The target is the putative cysteine protease YraA.

Target sequence: MTAAASLQGVKVAILVADLFEQAELAEPRKALEAAGAQTVVVSPKAGEVQGLNHVQPGDTFKVDLSLADANAADFDALLLPGGVVNADALRTDPKAQEFARQIDRNGKPIAVICHGGWLLVSAGLASGHTLTSWPSLQDDIKNAGGTWVDREVVEDGNWISSRKPDDIPAFNRVLVERLARVH

Starting nanobody, numbered sequentially: QVQLVETGGGLVQPGGSLRLSCTASGFTFGNSYMNWVRQAPGKGLEWLSLIYKNGIFRSYADSVKGRFTISRDNAKNTLYLQMNSLQPDDTAVYFCARPGENGLTFNPENFDHWGQGTQVTVSS

Structure prediction before any mutation:
């Protein structure tokens, strides 16, 4: 499947702050790049961001582009990894909210996993969408006018969502297939 | 002016317990992650634990996991470390610390403010 898909020329923003779930960045990035996409780590901070393996320190990751310098029009998709601290930081950042709004307004795929959906709730984008997430976000999504479902992966409009690291294989498959269809 | 003051250290027998406190002033304590770090004699800094601003997220180094518990009371601007099952290898100066804006969360070299530390000695 992924070997037959070509994402040459596709540019994906990966938006994170510190303390994101590392697998939810690293594994989708690996799948996207194996299919030919360019990924760009975008962050509110410069330098490096700290990953987590669940609650333990993981690796650090280079920030390729500061959020302050990021232009949503340059990207074909947005990836939102989870991690409760990462997601909480991003959801309170007005520039992160606006970046997500602009990607969504442009009709571009938004791939969101685990706690990553908090940004979409705080940006006011969840209304009318069906999505999944880490289960603790159910009430936030419902109160924002979304429909929460408990599935491994959900594709609704331009949104692709999953719940947790175990869902990453299905998440990656749907994401790569979706980007291949629109490219 | 940011200040962090550790208390509660002392001499304890192997297997014993201590509770460290860190009183903070000069910044909005409830908006900051807080850390415990230790330095054993002749050794470098060892990160031990982190707690998120609202206390829901906590992380521990493998060396102390299951024995140490980080907590905070934001109303009192105080960070705590409960240390159980102490062993001679836990002998160190213990510091509370705050990460800098540009520093990595788990790297003590990037923390911007430190207390003076409190000595914990576990005698064999």
């Amino acid at each position: 499947m992924t070997a037959a898909a070509s994402l040459q020329g596709v540019k994906v923003a990966i938006l994170v702050a510190d303390l994101f779930e590392q697998a939810e960045l690293a594994e989708p990035r690996k799948a996207l790049e194996a299919a030919g996409a360019q990924t760009v780590v975008v962050s509110p901070k410069a330098g490096e961001v700290q990953g987590l393996n669940h609650v333990q320190p993981g690796d650090t990751f280079k920030v390729d582009l500061s959020l302050a310098d990021a232009n949503a029009a340059d990207f074909d998709a947005l990836l939102l990894p989870g991690g409760v601290v990462n997601a909480d930081a991003l959801r309170t950042d007005p520039k992160a909210q606006e970046f997500a709004r602009q990607i969504d307004r442009n009709g571009k795929p938004i791939a969101v996993i685990c706690h990553g959906g908090w940004l979409l709730v705080s940006a006011g984008l969840a209304s009318g969408h069906t999505l999944t997430s880490w289960p603790s976000l159910q009430d936030d999504i419902k109160n924002a006018g979304g429909t929460w479902v408990d599935r491994e992966v959900v594709e609704d409009g331009n949104w692709i969502s999953s719940r947790k690291p175990d869902d990453i294989p299905a998440f990656n498959r749907v994401l790569v297939e979706r980007l291949a269809r629109v490219h | 002016q940011v200040q962090l003051v550790e208390t509660g250290g002392g001499l304890v027998q192997p297997g014993g317990s201590l509770r460290l406190s860190c009183t903070a002033s000069g910044f909005t304590f409830g908006n900051s992650y807080m850390n415990w770090v230790r330095q054993a004699p002749g050794k470098g800094l060892e990160w031990l634990s982190l707690i998120y601003k609202n206390g829901i997220f906590r992380s521990y180094a493998d060396s102390v996991k299951g024995r140490f518990t980080i907590s905070r009371d934001n109303a009192k601007n105080t960070l705590y470390l409960q240390m159980n099952s102490l062993q001679p290898d836990d002998t160190a100066v213990y510091f509370c610390a705050r990460p800098g804006e540009n520093g990595l969360t788990f790297n003590p070299e990037n923390f911007d403010h430190w207390g003076q530390g409190t000595q914990v000695t576990v005698s064999s």

All structures and changes in binding described here are a computer model's predictions, not measurements.

What happens when the nanobody's Phe57, a CDR2 residue nestled against target Leu52, Val55, Val84 and Val85, is mutated to Met?

Prediction: A large loss of predicted affinity, with no reliable binding pose. This hydrophobic patch probably suits a broad, rigid ring better than a flexible chain.

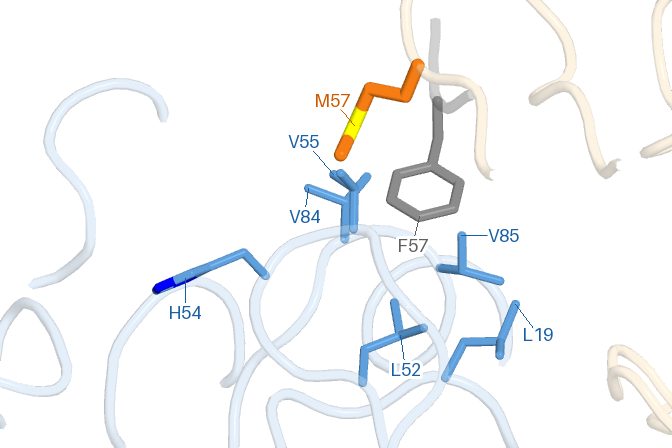
Phe57 to Met near target Leu52, Val55, Val84 and Val85, with the old side chain gray, the new one orange and target residues blue. The close-ups each come from a single predicted structure, whose polar contacts are dashed; only those that persist from model to model count as bonds in the text.

How does a design combining Ser59 to Thr, Gly103 to Leu, Leu104 to Phe and Phe106 to Val fare? Ser59 in CDR2 hydrogen-bonds to the backbone of target Val55. In CDR3, the Gly103 backbone bonds to target Lys45, Leu104 touches target Glu48 and Thr60, and Phe106 lies against target Leu19, Gln50, Leu52 and Pro57.

Prediction: Predicted affinity falls sharply, and the pose is uncertain. Valine may underfill the ring's space, though any of the four mutations could contribute.

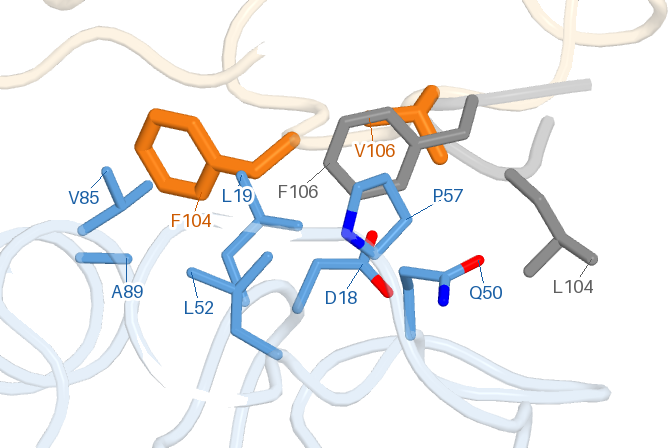
Phe106 to Val and Leu104 to Phe, with target Leu19, Gln50, Leu52 and Pro57.

Tyr52 in CDR2 rests on target Val85 and hydrogen-bonds to Asp88. What follows from Tyr52 to Val, together with Ser59 to Met beside target Val55?

Prediction: A predicted loss, without a dependable pose. Both mutations remove a hydroxyl, so missing hydrogen bonds are a plausible cause.

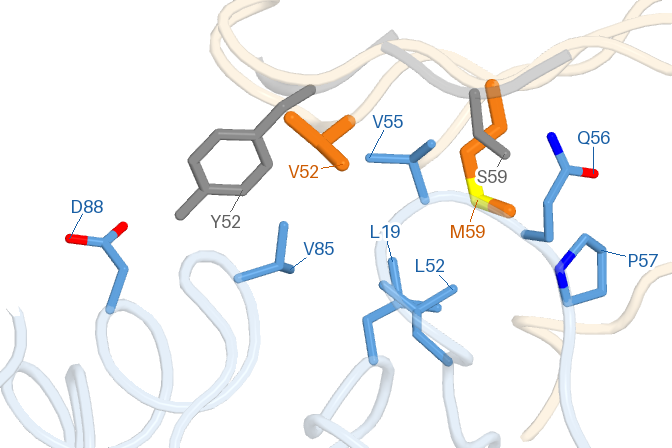
Ser59 to Met and Tyr52 to Val, with target Val55, Val85 and Asp88.

Thr105 in CDR3 touches target Leu19. What does Thr105 to Pro do?

Prediction: Predicted affinity rises greatly, making this the best design so far. Proline keeps target Leu19 and adds Asp18 and Gln50, while binder Asn102 gains a hydrogen bond to the backbone of target Ala46. The ring may stiffen CDR3 in a shape that fits, outweighing the framework contacts lost by Trp47 and Tyr60.

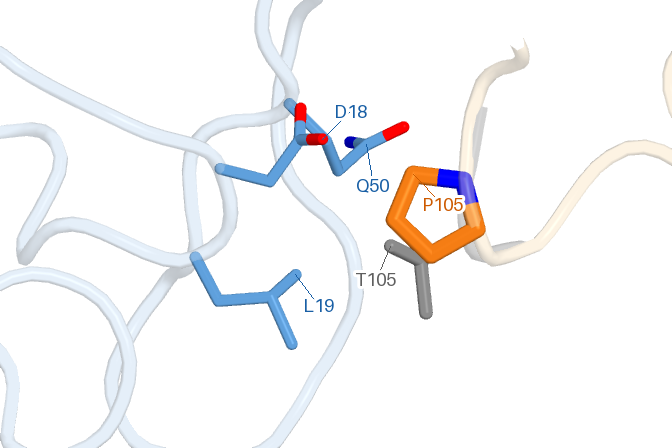
Thr105 to Pro, with target Asp18, Leu19 and Gln50.

With Pro105 carried forward, what comes of Tyr52 to Asp, Lys53 to Tyr, Ser59 to Asn and Phe106 to Ile? Lys53 only grazes target Asp88 and Thr92, while the others engage target Asp88, Val55 and the Leu19 patch, respectively.

Prediction: A large predicted loss, with no trustworthy pose. Repulsion between the new aspartate and target Asp88 could contribute, as could removing the rings at 52 and 106.

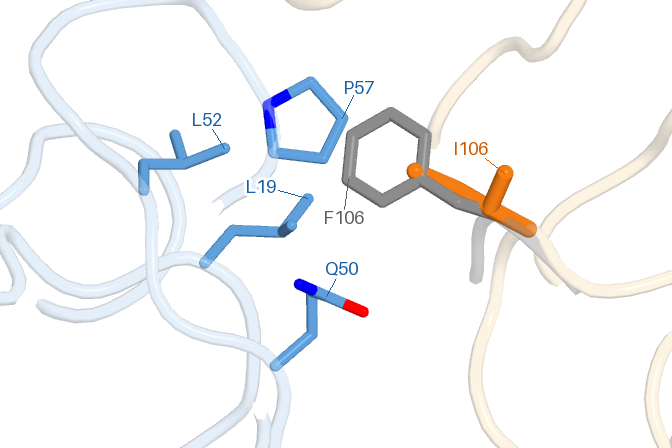
Phe106 to Ile, with target Leu19, Gln50, Leu52 and Pro57.

Tyr33 in CDR1 leans on target Leu19 and Val85, while Phe111 in CDR3 makes no lasting contact. What is the effect of Tyr33 to Leu with Phe111 to Tyr?

Prediction: A predicted gain, and both mutations are kept. Leu33 only brushes target Leu19 and binder Phe57 loses a contact with it, but Lys53 forms a salt bridge to target Asp88. That bridge may explain the gain, although neither mutation can be credited alone.

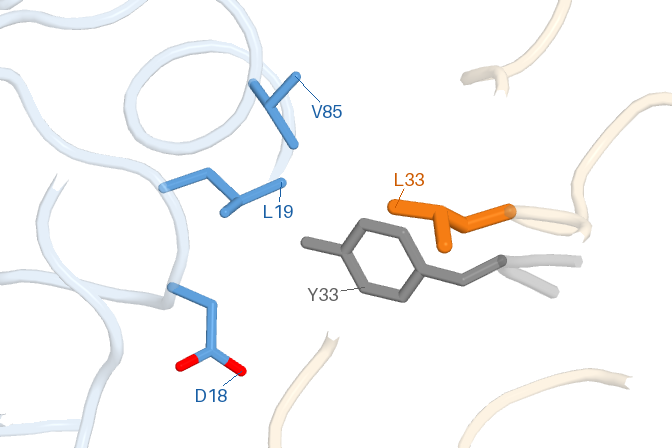
Tyr33 to Leu, with target Asp18, Leu19 and Val85.

What about Gly30 to Ser in CDR1, Arg58 to Ile in CDR2, and Glu109 to Ser and Asn110 to Thr in CDR3? Arg58 skims target Val55, and the rest have no consistent target partner.

Prediction: Predicted affinity rises, and all four join the best design so far. None gains a contact, though binder Phe57 again reaches target Leu19. The effect seems indirect, and the contacts do little to explain it.

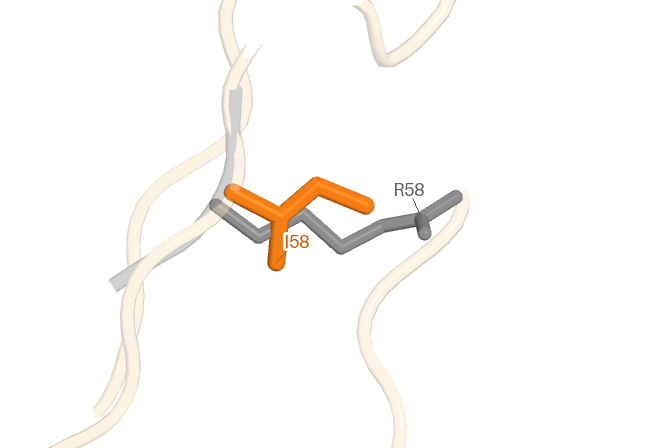
Arg58 to Ile, with no target residue near enough to draw.

Tyr52 still touches target Val85 and hydrogen-bonds to Asp88. How does Tyr52 to Arg compare?

Prediction: Predicted affinity falls steeply. Arginine keeps target Val85 and forms a salt bridge to Asp88, but binder Lys53 loses its own bridge, and Ile56 and Phe57 leave target Val84. The new charge seems to compete with its neighbor and unsettle CDR2.

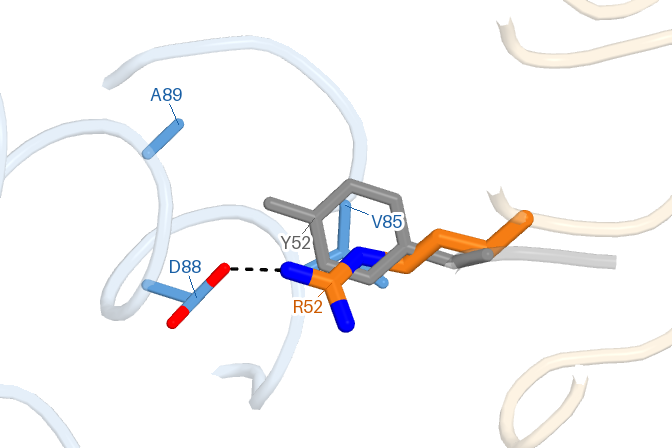
Tyr52 to Arg, with target Val85, Asp88 and Ala89.

What results from Leu33 to Val, Phe57 to Tyr, Ser59 to Val and Phe106 to Leu? Leu33 grazes target Leu19, both rings press on target Leu19 and Leu52, and Ser59 bonds to target Val55.

Prediction: The predicted loss is large. Positions 57 and 106 both lose target Leu19 and Leu52, and Val59 trades the hydrogen bond for contact with target Pro57. Together, these modest substitutions probably loosen the hydrophobic center.

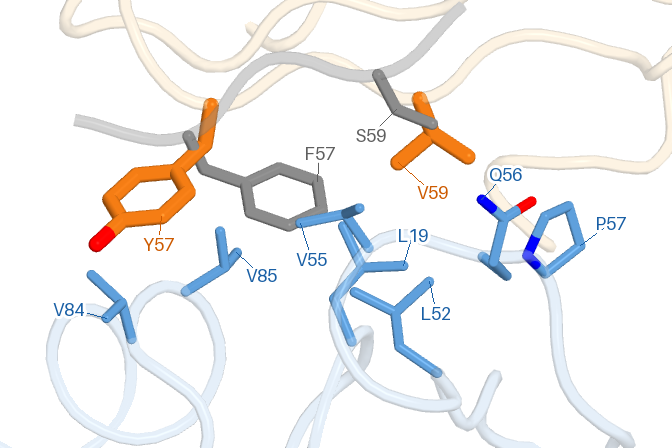
Phe57 to Tyr and Ser59 to Val, with target Leu19, Leu52, Val55 and Pro57.

How do Ile58 to Thr, Asn102 to Val, Leu104 to Phe and Phe106 to Tyr fare together? On the target, Ile58 skims Val55, Asn102 bonds to Ala46, Leu104 covers Glu48, Val49 and Thr60, and Phe106 occupies the Leu19 patch.

Prediction: Predicted affinity falls a long way. Tyr106 keeps the ring's contacts, but Val102 loses the hydrogen bond, Phe104 loses target Val49, Pro105 leaves target Asp18 and Gln50, and the Lys53 bridge breaks. CDR3 may sit less snugly overall.

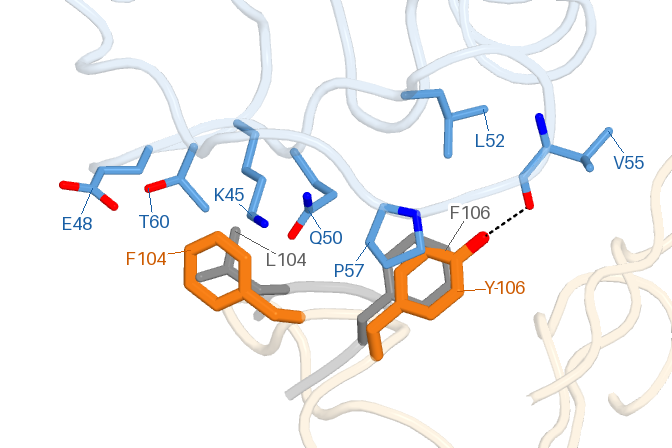
Phe106 to Tyr and Leu104 to Phe, with target Glu48, Gln50, Leu52 and Thr60.

Leu104 lies across the target's strand residues Glu48, Val49 and Thr60. What does Leu104 to Asn do alone?

Prediction: Predicted affinity is about unchanged, and leucine stays. Asparagine hydrogen-bonds to target Gln50, which binder Pro105 no longer touches. The polar bond appears to offset the lost packing.

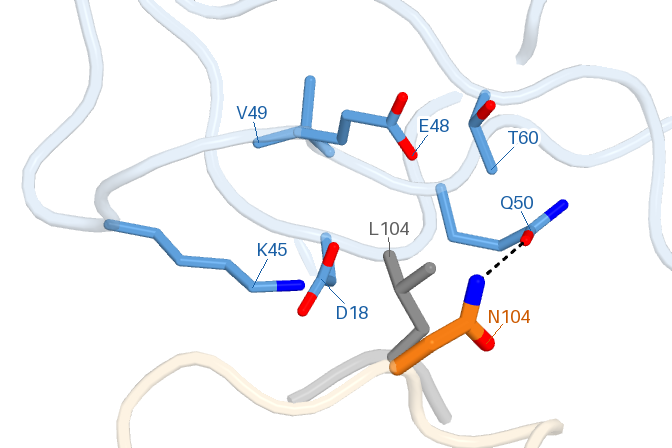
Leu104 to Asn, with target Glu48, Val49, Gln50 and Thr60.

The Gly103 backbone bonds to target Lys45, and Pro105 meets target Asp18, Leu19 and Gln50. What follows from Gly103 to Asn with Pro105 to Asp?

Prediction: A large predicted loss. Asp105 forms a salt bridge to target Lys45 but sits near the negative Asp18, and binder Asn102 loses target Ala46. Charge repulsion and a less rigid loop likely outweigh the bridge.

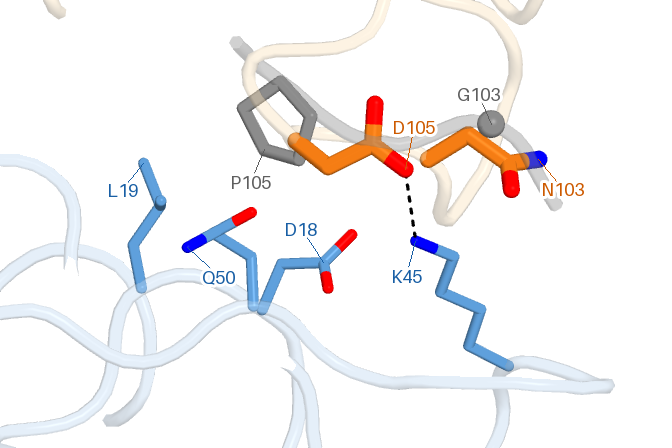
Pro105 to Asp and Gly103 to Asn, with target Asp18, Leu19, Lys45 and Gln50.

What happens with Ile56 to Met, Phe57 to His, Ser59 to Arg and Phe106 to Glu? Ile56 touches target Val84, Ser59 bonds to target Val55, and the two rings share target Leu19 and Leu52.

Prediction: Predicted affinity falls heavily, and no convincing pose emerges. Polar and charged groups are probably costly to bury against this nonpolar surface.

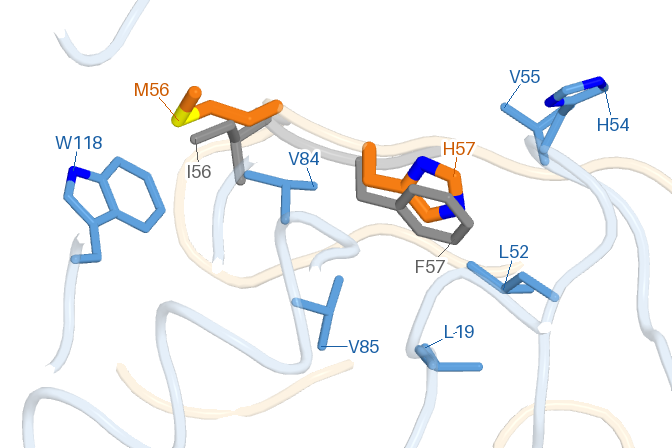
Phe57 to His and Ile56 to Met, overlaid on the earlier design's pose, with target Leu52, Val84, Val85 and Trp118.

With Leu104 on target Glu48, Val49 and Thr60, and Phe106 on the Leu19 patch, what do Leu104 to Gly and Phe106 to Asp bring?

Prediction: A large predicted loss, leaving the pose unresolved. Glycine offers no side chain to pack, and aspartate likely suits the hydrophobic site poorly.

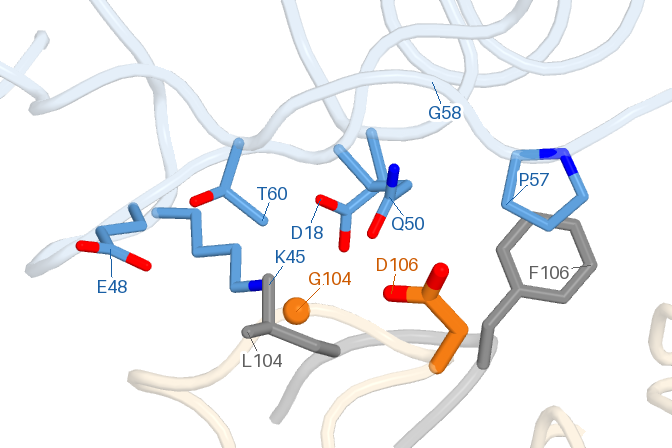
Leu104 to Gly and Phe106 to Asp, with target Glu48, Gln50, Pro57 and Thr60.

Phe57 spans target Leu19, Leu52, Val55, Val84 and Val85, while Asn102 bonds to target Ala46. How does Phe57 to Val with Asn102 to Trp compare?

Prediction: Predicted affinity falls. Val57 reaches only target Val84 and Val85, and Trp102 lies against target Lys45 and Ala46 without the hydrogen bond. Its added packing may partly compensate for the smaller valine.

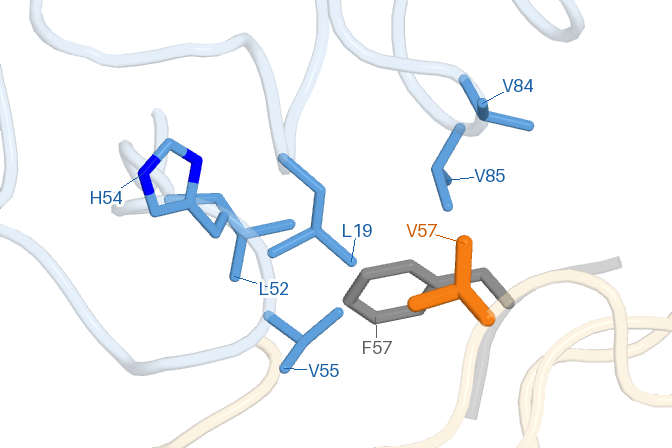
Phe57 to Val, with target Leu19, Leu52, Val55, Val84 and Val85.

What comes of Lys53 to Met, Ile56 to Phe, Phe57 to Met and Gly103 to Tyr? These positions engage the target's Asp88, Val84, hydrophobic patch and Lys45, respectively.

Prediction: A steep fall in predicted affinity. Phe56 and Tyr103 preserve the earlier contacts, but Met53 cannot form the salt bridge and Met57 retains only target Leu52 and Val85. Those losses are the likely cause, consistent with the result for Phe57 to Met alone.

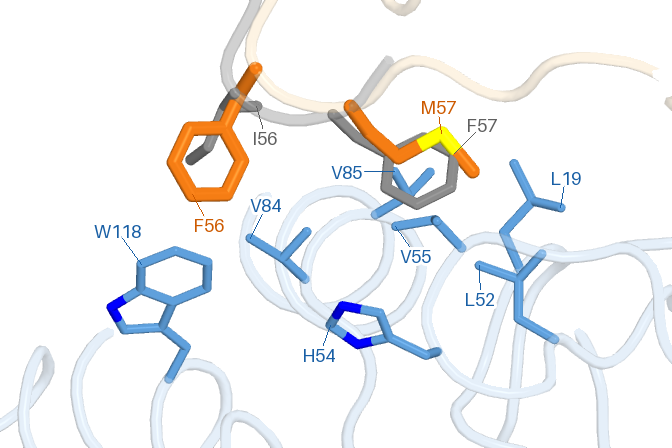
Phe57 to Met and Ile56 to Phe, with target Leu52, Val84, Val85 and Trp118.

The best design overall carries Gly30 to Ser, Tyr33 to Leu, Arg58 to Ile, Thr105 to Pro, Glu109 to Ser, Asn110 to Thr and Phe111 to Tyr. It shows a large predicted gain over the start, with a confidently modelled interface.

Final sequence: QVQLVETGGGLVQPGGSLRLSCTASGFTFSNSLMNWVRQAPGKGLEWLSLIYKNGIFISYADSVKGRFTISRDNAKNTLYLQMNSLQPDDTAVYFCARPGENGLPFNPSTYDHWGQGTQVTVSS

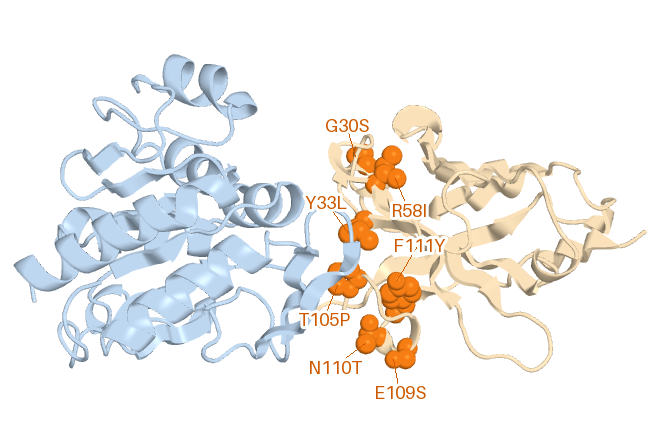
The final complex, with the target pale blue, the binder pale orange and side chains that differ from the start as orange spheres.

Against YraA, the predictions favor an interface carried by CDR2 and CDR3, with phenylalanines at binder positions 57 and 106 covering the hydrophobic surface around target Leu19 and Leu52. The evidence is firmer for 57, since 106 changes only alongside other positions. Proline at 105 gives the clearest single predicted gain.

Around that center, they favor Tyr52 and a positive Lys53 facing target Asp88, a hydrophobic residue at 56, and small polar side chains, Ser59 and Asn102, bonding to the target's backbone. Gly103 contributes through its own backbone, and position 104 accepts leucine or asparagine. The predictions argue against shrinking the central rings or making them polar, and against adding charges beside like charges, even where a new salt bridge forms.